Reading a nanobody interface through its side chains

A lone tyrosine is the only aromatic residue in our target site, on a CoA-binding domain-containing protein from Bacteroidota. The rest is a mostly nonpolar stretch of helix, strand and loop, with one lysine and one glutamate. The binder is a 113-residue nanobody. All structures and outcomes here come from computation, not measurement.

Target: MKRTLIIGASVNPSRYANIAANKLVAFGHQILLLGLKKGTLLGETIQTEKVNWENVDTVTLYINPTRQPEYYDYIISLNPKRVIFNPGTENAEFQSILLSKNIIPVEACTLVMLVTGQY

Starting nanobody: QVQLQESGGGLVQPGGSLRLSCAASGTDYSLYYMGWYRQAPGKERELVASILYNGRTKYAESVEGRFTISRDNVKNTLYLQMNSLKPEDTAMYYCRDEILDSWGQGTQVTVSS

Predicted complex (target, then binder):
Amino acid sequence: MKRTLIIGASVNPSRYANIAANKLVAFGHQILLLGLKKGTLLGETIQTEKVNWENVDTVTLYINPTRQPEYYDYIISLNPKRVIFNPGTENAEFQSILLSKNIIPVEACTLVMLVTGQY
Amino acid sequence: QVQLQESGGGLVQPGGSLRLSCAASGTDYSLYYMGWYRQAPGKERELVASILYNGRTKYAESVEGRFTISRDNVKNTLYLQMNSLKPEDTAMYYCRDEILDSWGQGTQVTVSS
């Protein structure tokens, strides 16, 4: 079980962040949700403010690179083991910062990792 | 919901070629992890080929070098180019979205003289 924060969470079922939330829960992972609009997904609240969560194993990004800088310090403060950069979210600057903090940057699709058993 | 529809099957002689297509429909749909499967009469459905969003592919040993999986993200269409066809390639061919666990209805390929 890997406690996973989804940044870019959405109640819209056509968004890959929504599909990822469903798959994470189906595969037995706890989810934490941060997005632009408050809502409820899988019994969890999508927070619009940066909550200081504890024991976050993985952060998975569903926000484009131009929106990521405001999250750098927040994500580092959570001290996750890894941060996943889903397709279209790749950010060399942030990956370098994460490496300097001993946080593993992963360029991969969260959904592919789940269905292939590599999560 | 995504809908997958295969086409391009048919009757072909040994050594011939066919190109299968799988059209995906749905709003904001992307072909992140797709596969072609086949099922011959009396046999279990087996993976033939798969393709990831980054272009990485996998093939069953029995088709490697003869079949090529590809996709067109603009048309949301998955392809299977099948060359040097053999009678043992005779099967119903299905496309699958591996993320959504969605299947098409299948298209028959028959390789016979």

Residues are numbered sequentially along each chain, without an antibody numbering scheme. At the start, the nanobody's CDR1 loop meets the target's Tyr16 through Ser30 and Tyr32, and its Val115 and Thr116 through Tyr33. CDR2 sets Tyr53 beside the target's Cys109, while CDR3 brings Ile99 and Leu100 against the helices. Each candidate is built on the current lead, initially this starting design, and compared with it.

Candidate 1. What happens with leucine in place of the nanobody's Tyr53, in CDR2? Prediction: A much poorer predicted binder. The tyrosine lies against the target's Pro87, Ala108, Cys109 and Val112 and hydrogen bonds to the Cys109 backbone. With leucine, no reliable binding arrangement emerges. Losing both a broad ring and its hydroxyl is the likely cause.

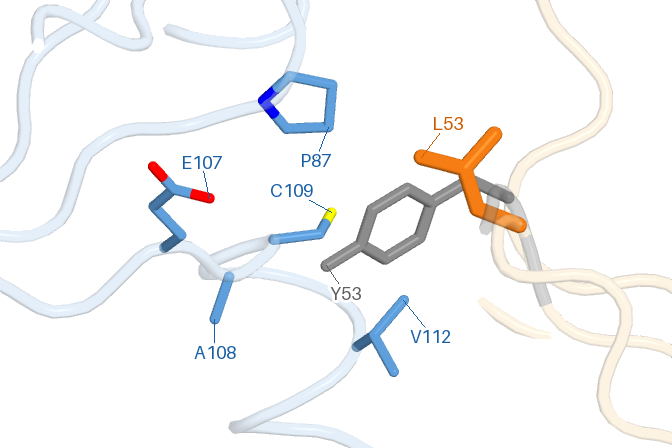
Leucine in place of Tyr53 near Pro87, Ala108, Cys109 and Val112, with the old side chain gray, the new one orange and the target's residues blue. These views use one predicted model apiece and draw its polar contacts as dashes; the text goes by what most predictions agree on, which may be fewer bonds.

Candidate 2. How does leucine in place of Ile99, in CDR3, fare? Prediction: It is expected to be a weaker binder. Isoleucine rests on the target's Leu111 and Val112 while its backbone hydrogen bonds to Lys23. Leucine is just as greasy but branches farther from the backbone, and the complex becomes uncertain, suggesting that shape matters here.

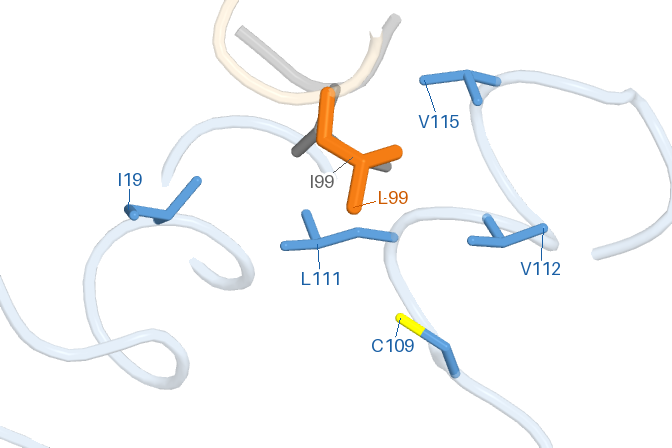
Leucine in place of Ile99, near the target's Leu111, Val112 and Val115.

Candidate 3. What about serine in place of Asp28 in CDR1, with tryptophan in place of Leu52 in CDR2? Prediction: The pair is predicted to be neutral and is not kept. Asp28 only grazes the target's Ser14, and serine makes no lasting contact. Tryptophan turns a faint touch on the target's Val112 into packing against Val112 and Thr116, but extra contact brings no net gain.

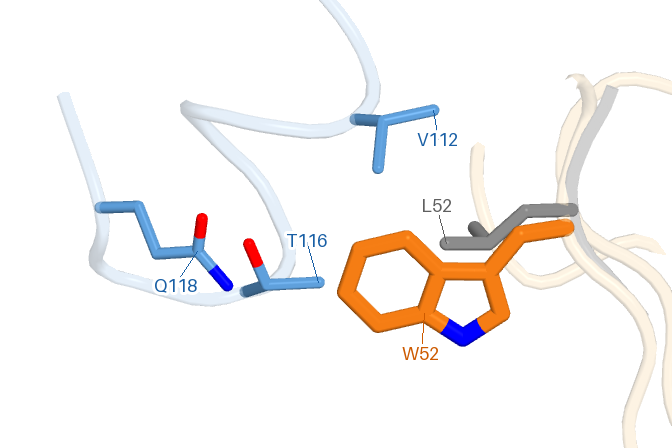
Tryptophan in place of Leu52, with the target's Val112, Thr116 and Gln118.

Candidate 4. What comes of phenylalanine in place of Leu31 in CDR1, plus glutamate in place of Asp101 in CDR3? Prediction: This is a better predicted binder and becomes the current lead. Neither residue at position 31 holds a contact with the target. Glutamate, one carbon longer than aspartate, just reaches the target's Lys23, which aspartate does not. Charge attraction may help, though the two replacements cannot be credited separately.

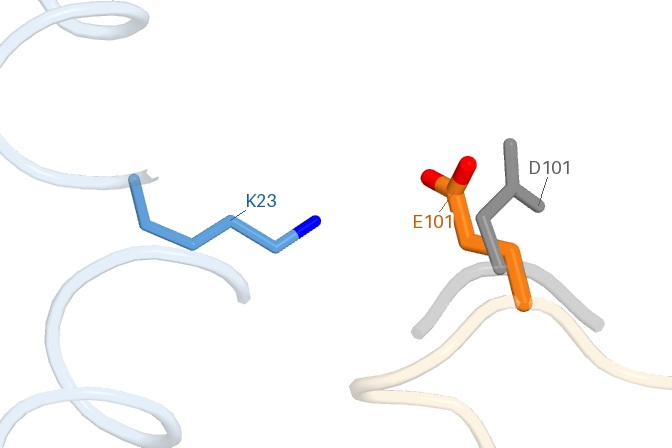
Glutamate in place of Asp101, with the target's Lys23.

Candidate 5. How does phenylalanine in place of Tyr33, in CDR1, compare? Prediction: The replacement is predicted to be neutral, so tyrosine stays. Both rings sit against the target's Val115 and Thr116. The hydroxyl, their only difference, appears dispensable.

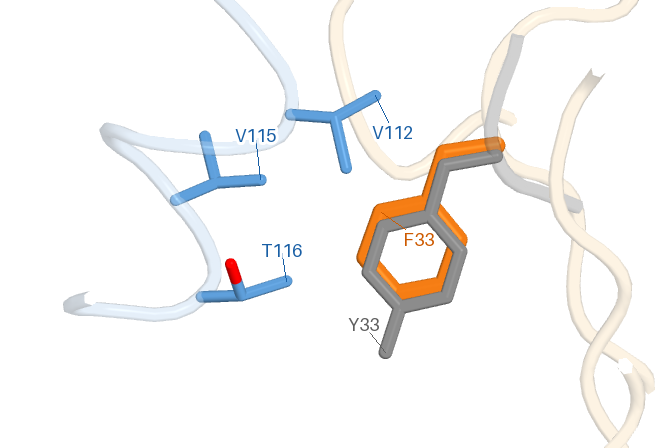
Phenylalanine in place of Tyr33, beside the target's Val112, Val115 and Thr116.

Candidate 6. What follows from threonine in place of Ser30 and histidine in place of Tyr33, both in CDR1? Prediction: A far weaker binder is expected. In the current lead, Ser30's backbone hydrogen bonds to the target's Tyr16, and Tyr33 covers Val115 and Thr116. The candidate finds no convincing position on the target. Histidine's smaller, polar ring may suit that patch poorly, but threonine could also be responsible.

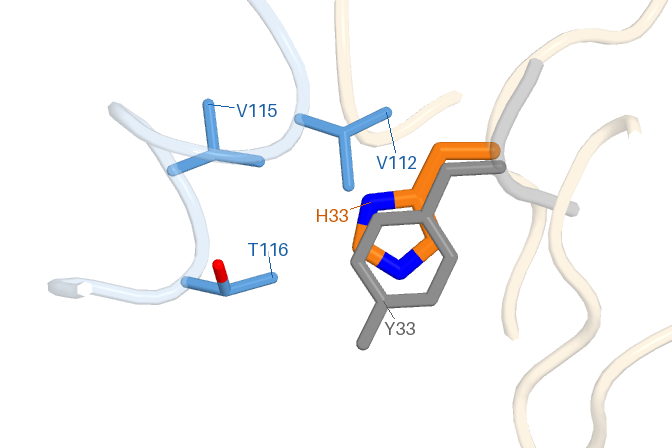
Histidine in place of Tyr33, near the target's Val112, Val115 and Thr116.

Candidate 7. What does serine in place of Glu98, in CDR3, do? Prediction: It is predicted to be beneficial and joins the current lead. Both residues merely brush the target's Val115, so local contacts do not explain the gain. Elsewhere, the nanobody's Ser30 now packs against the target's Tyr16. Removing a charge near a nonpolar surface may let the loops settle better.

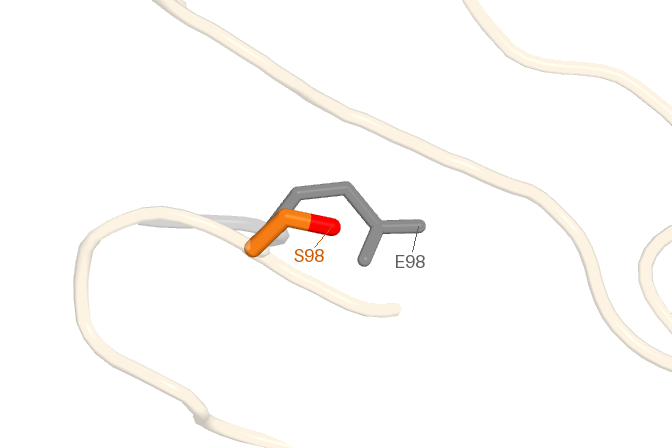
Serine in place of Glu98, with no target residue close enough to be drawn.

Candidate 8. What about arginine in place of Glu101, in CDR3? Prediction: The replacement is predicted to be strongly deleterious. In the current lead, Glu101 has by now formed a salt bridge with the target's Lys23. Arginine puts a positive charge opposite another, which probably explains why no dependable complex is found.

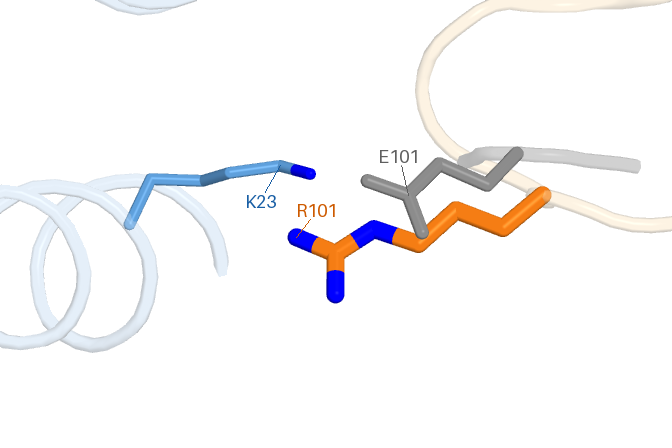
Arginine in place of Glu101, laid onto the earlier design's pose beside the target's Lys23.

Candidate 9. How does lysine in place of Ser30, in CDR1, fare? Prediction: It is expected to be a stronger binder and takes over as the current lead. Like serine, lysine packs against the target's Tyr16 and hydrogen bonds to it through the backbone. Its long, flexible chain may lie more comfortably along the ring, but the contacts alone show no reason for the gain.

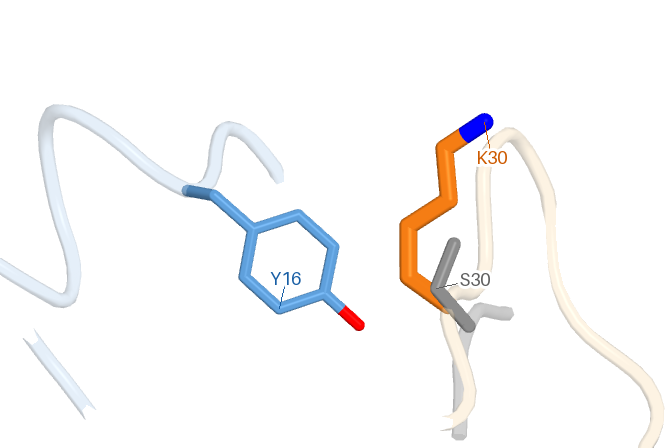
Lysine in place of Ser30, with the target's Tyr16.

Candidate 10. What happens with asparagine in place of Leu100, in CDR3? Prediction: The result is a poorer predicted binder. Leucine makes a hydrophobic contact with the target's Ile19, whereas asparagine only skims Ile19 and Tyr16. An amide is similar in size but presumably a poor partner for a hydrocarbon side chain.

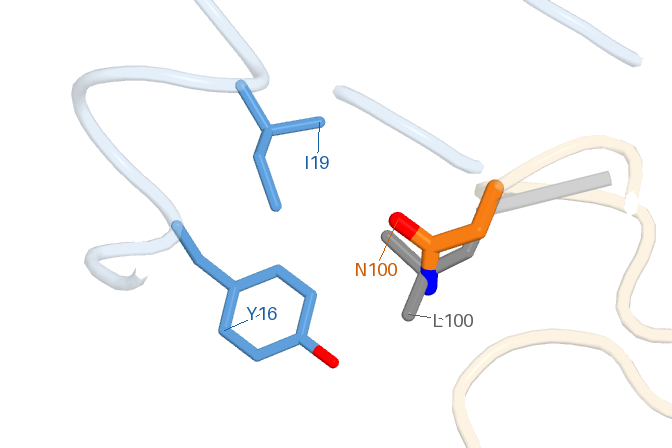
Asparagine in place of Leu100, near the target's Tyr16 and Ile19.

Candidate 11. What comes of isoleucine in place of Tyr33, in CDR1? Prediction: It is expected to be a much weaker binder. Isoleucine keeps the target's Val115 but trades Thr116 for Val112. Three other nanobody residues lose packing: Lys30 with Tyr16, Tyr53 with Ala108, and Ile99 with Val112. Since phenylalanine is tolerated, a flat ring here seems to support the wider interface in a way that hydrophobicity alone cannot.

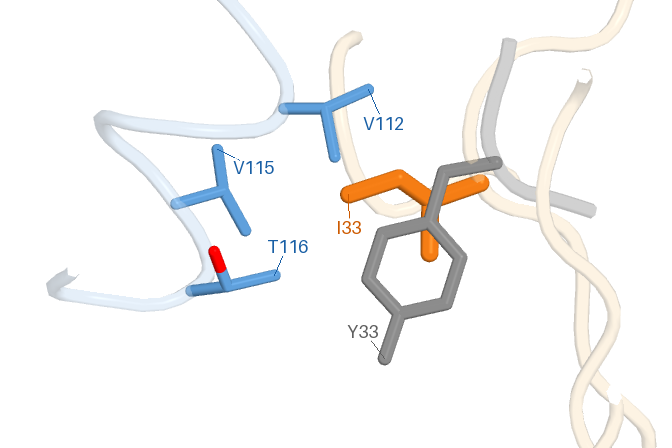
Isoleucine in place of Tyr33, beside the target's Val112, Val115 and Thr116.

Candidate 12. How does isoleucine in place of Tyr32, also in CDR1, compare? Prediction: This replacement is predicted to be deleterious. Tyrosine spans the target's Tyr16, Pro87 and Cys109, while isoleucine reaches only Tyr16. The nanobody's Lys30 also stops packing on Tyr16, and its Tyr53 slips off Ala108. The shorter side chain apparently cannot bridge the helix and the loops.

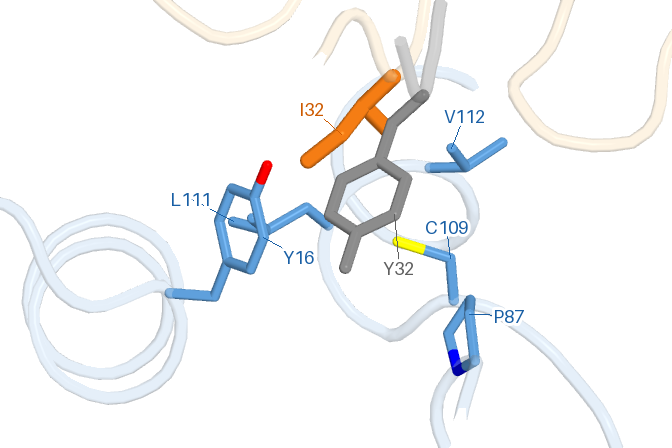
Isoleucine in place of Tyr32, with the target's Tyr16, Pro87 and Cys109.

Candidate 13. What does tryptophan in place of Tyr32 do? Prediction: It gives a far poorer predicted binder. Tryptophan meets the same target residues as tyrosine: Tyr16, Pro87 and Cys109. The only contact lost is between the nanobody's Tyr53 and the target's Ala108, which hardly accounts for so large a drop. The double ring may crowd a space that fits tyrosine.

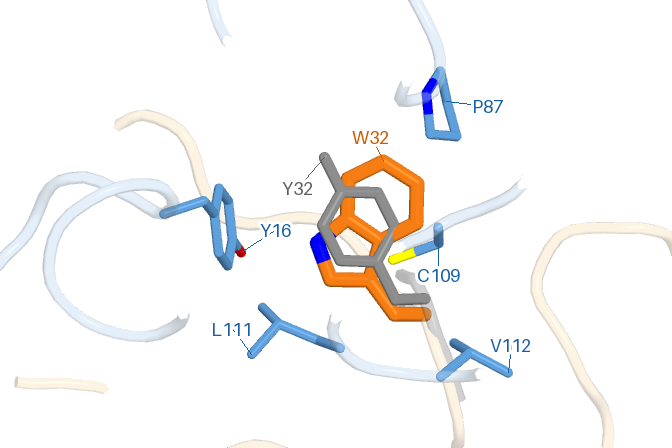
Tryptophan in place of Tyr32, with the target's Tyr16, Pro87 and Cys109.

Candidate 14. What about leucine in place of Tyr29 in CDR1, with tyrosine in place of Leu52 in CDR2? Prediction: Together they are predicted to be strongly deleterious. The original residues make only glancing contact, Tyr29 with the target's Tyr16 and Leu52 with its Val112, yet the candidate cannot be placed with confidence. Those contacts offer little explanation. Tryptophan at position 52 is tolerated in candidate 3, so bulk alone seems unlikely, and either replacement might disturb a loop's shape.

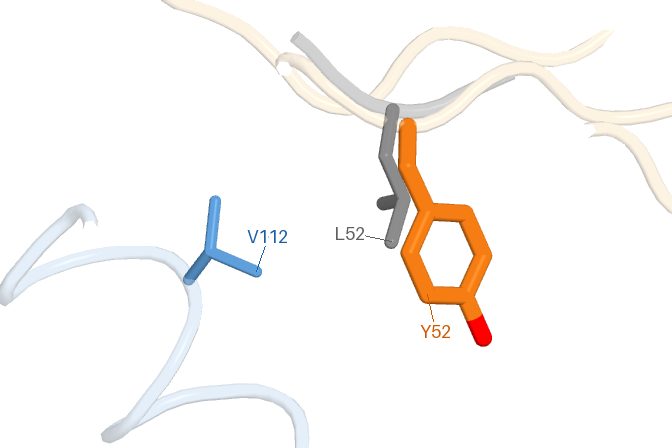
Tyrosine in place of Leu52, laid onto the earlier design's pose near the target's Val112.

Candidate 15. What follows from tyrosine in place of Lys30, in CDR1? Prediction: A weaker binder is expected. The backbone hydrogen bond to the target's Tyr16 survives, but the packing against it disappears. Two aromatic rings need the right geometry to stack, and this position may not offer it.

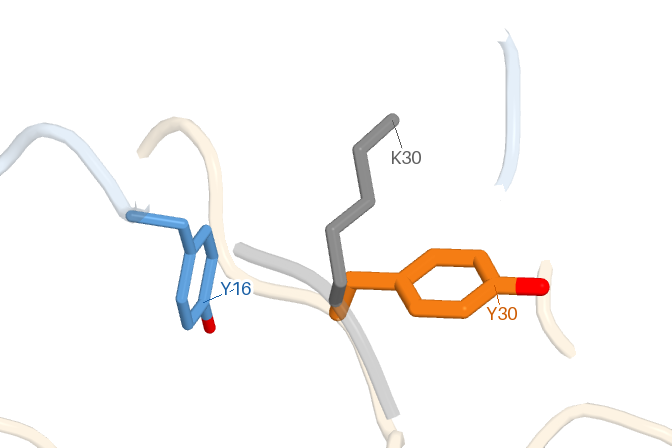
Tyrosine in place of Lys30, with the target's Tyr16.

Candidate 16. How does leucine in place of Tyr53 in CDR2 fare alongside tyrosine in place of Leu100 in CDR3? Prediction: This is a much poorer predicted binder. The replacements alter the residues that meet the target's Cys109 region and its Ile19, and no credible complex results. Leucine at position 53 causes a similar drop alone in candidate 1, so little can be concluded about tyrosine at position 100.

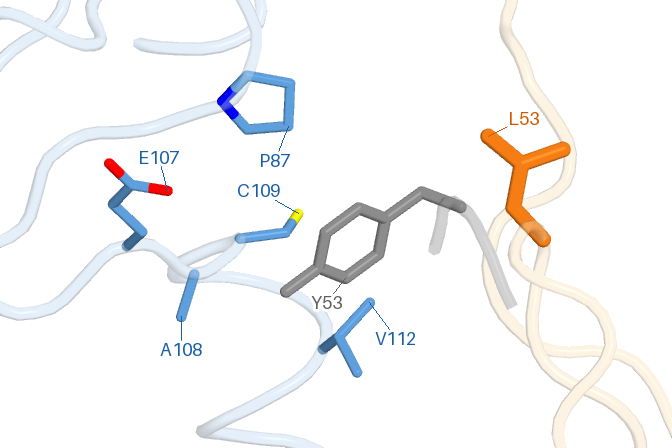
Leucine in place of Tyr53, near the target's Pro87, Ala108, Cys109 and Val112.

Candidate 17. What happens with tyrosine in place of Glu101, in CDR3? Prediction: It is expected to be a far weaker binder. Tyrosine cannot reproduce glutamate's salt bridge to the target's Lys23, and the binding arrangement becomes unreliable. Because an uncharged residue fares badly, as arginine does, the position seems to need attraction to the lysine rather than just freedom from repulsion.

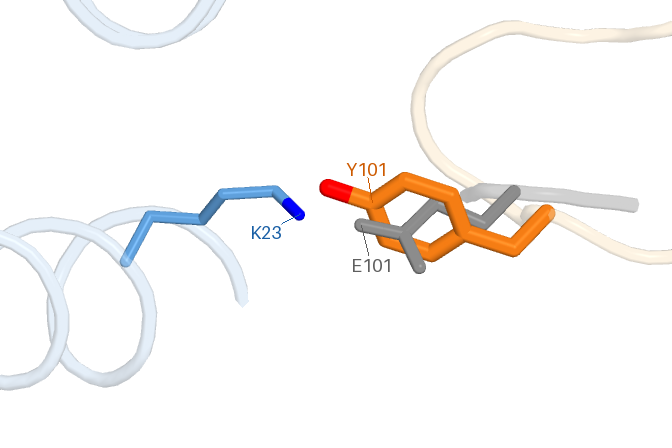
Tyrosine in place of Glu101, laid onto the earlier design's pose beside the target's Lys23.

Candidate 18. What comes of histidine in place of Asp28 in CDR1, plus glutamine in place of Ile99 in CDR3? Prediction: The pair is predicted to be highly deleterious. In the current lead, Asp28 scarcely meets the target's Tyr16, while Ile99 nestles against Leu111, Val112 and Val115 and keeps its backbone bond to Lys23. The candidate has no well-defined position. A polar amide in that greasy cluster is the likelier cause, though neither replacement is tested alone.

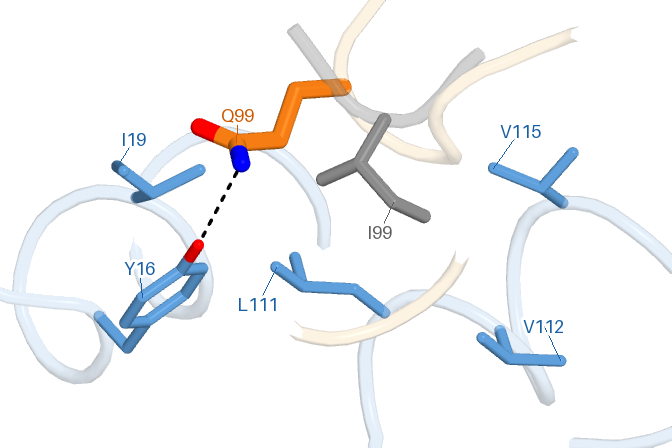
Glutamine in place of Ile99, near the target's Leu111, Val112 and Val115.

Candidate 19. What about isoleucine in place of Leu52 and lysine in place of Tyr53, both in CDR2? Prediction: A much weaker binder is expected. Leu52 only brushes the target's Val112, but Tyr53 packs against Pro87, Ala108, Cys109 and Val112 and bonds to the Cys109 backbone. No trustworthy complex emerges. Swapping that ring for a charged chain probably does the damage, although isoleucine may contribute.

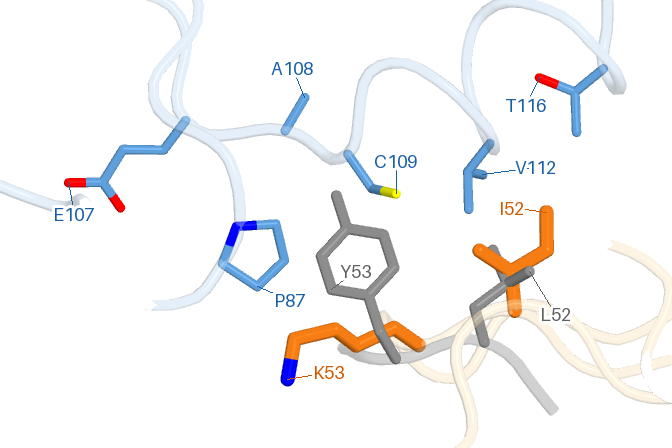
Lysine in place of Tyr53 and isoleucine in place of Leu52, near the target's Pro87, Ala108, Cys109 and Val112.

The best design overall is candidate 9, which carries lysine in place of Ser30, phenylalanine in place of Leu31, serine in place of Glu98 and glutamate in place of Asp101. It is a far better predicted binder than the starting nanobody, though its modelled interface is only moderately confident.

Final nanobody: QVQLQESGGGLVQPGGSLRLSCAASGTDYKFYYMGWYRQAPGKERELVASILYNGRTKYAESVEGRFTISRDNVKNTLYLQMNSLKPEDTAMYYCRDSILESWGQGTQVTVSS

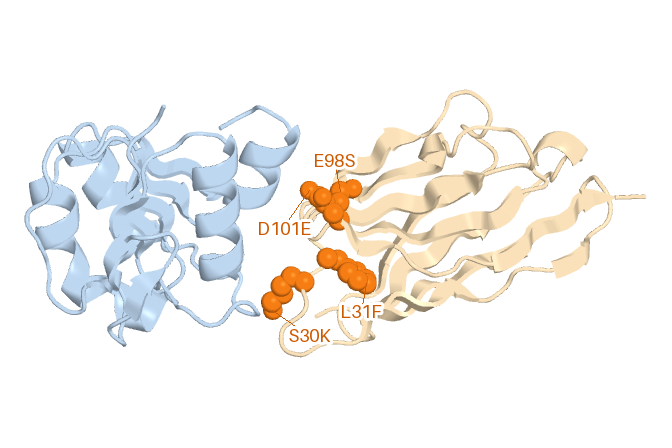
The whole final complex, with the target pale blue, the nanobody pale orange and the side chains that differ from the start as orange spheres.

What does this target want from a binder? The predictions favor three aromatic rings on the nanobody: Tyr32 bridging the target's Tyr16, Pro87 and Cys109; tyrosine or phenylalanine at position 33 over Val115 and Thr116; and Tyr53 filling the space around Cys109 and bonding to its backbone. In CDR3, they favor Ile99 against the target's Leu111, Val112 and Val115, Leu100 against Ile19, and Glu101 paired with Lys23. Around this core, lysine is preferred at position 30, beside the target's Tyr16, and serine over glutamate at position 98.

The predictions argue against aliphatic substitutes for the three rings, tryptophan at position 32, tyrosine at position 30, polar side chains on the greasy CDR3 contacts, and giving up the negative charge opposite Lys23. Even leucine in place of Ile99 is disfavored, so the modelled site appears to ask for shape as well as hydrophobicity.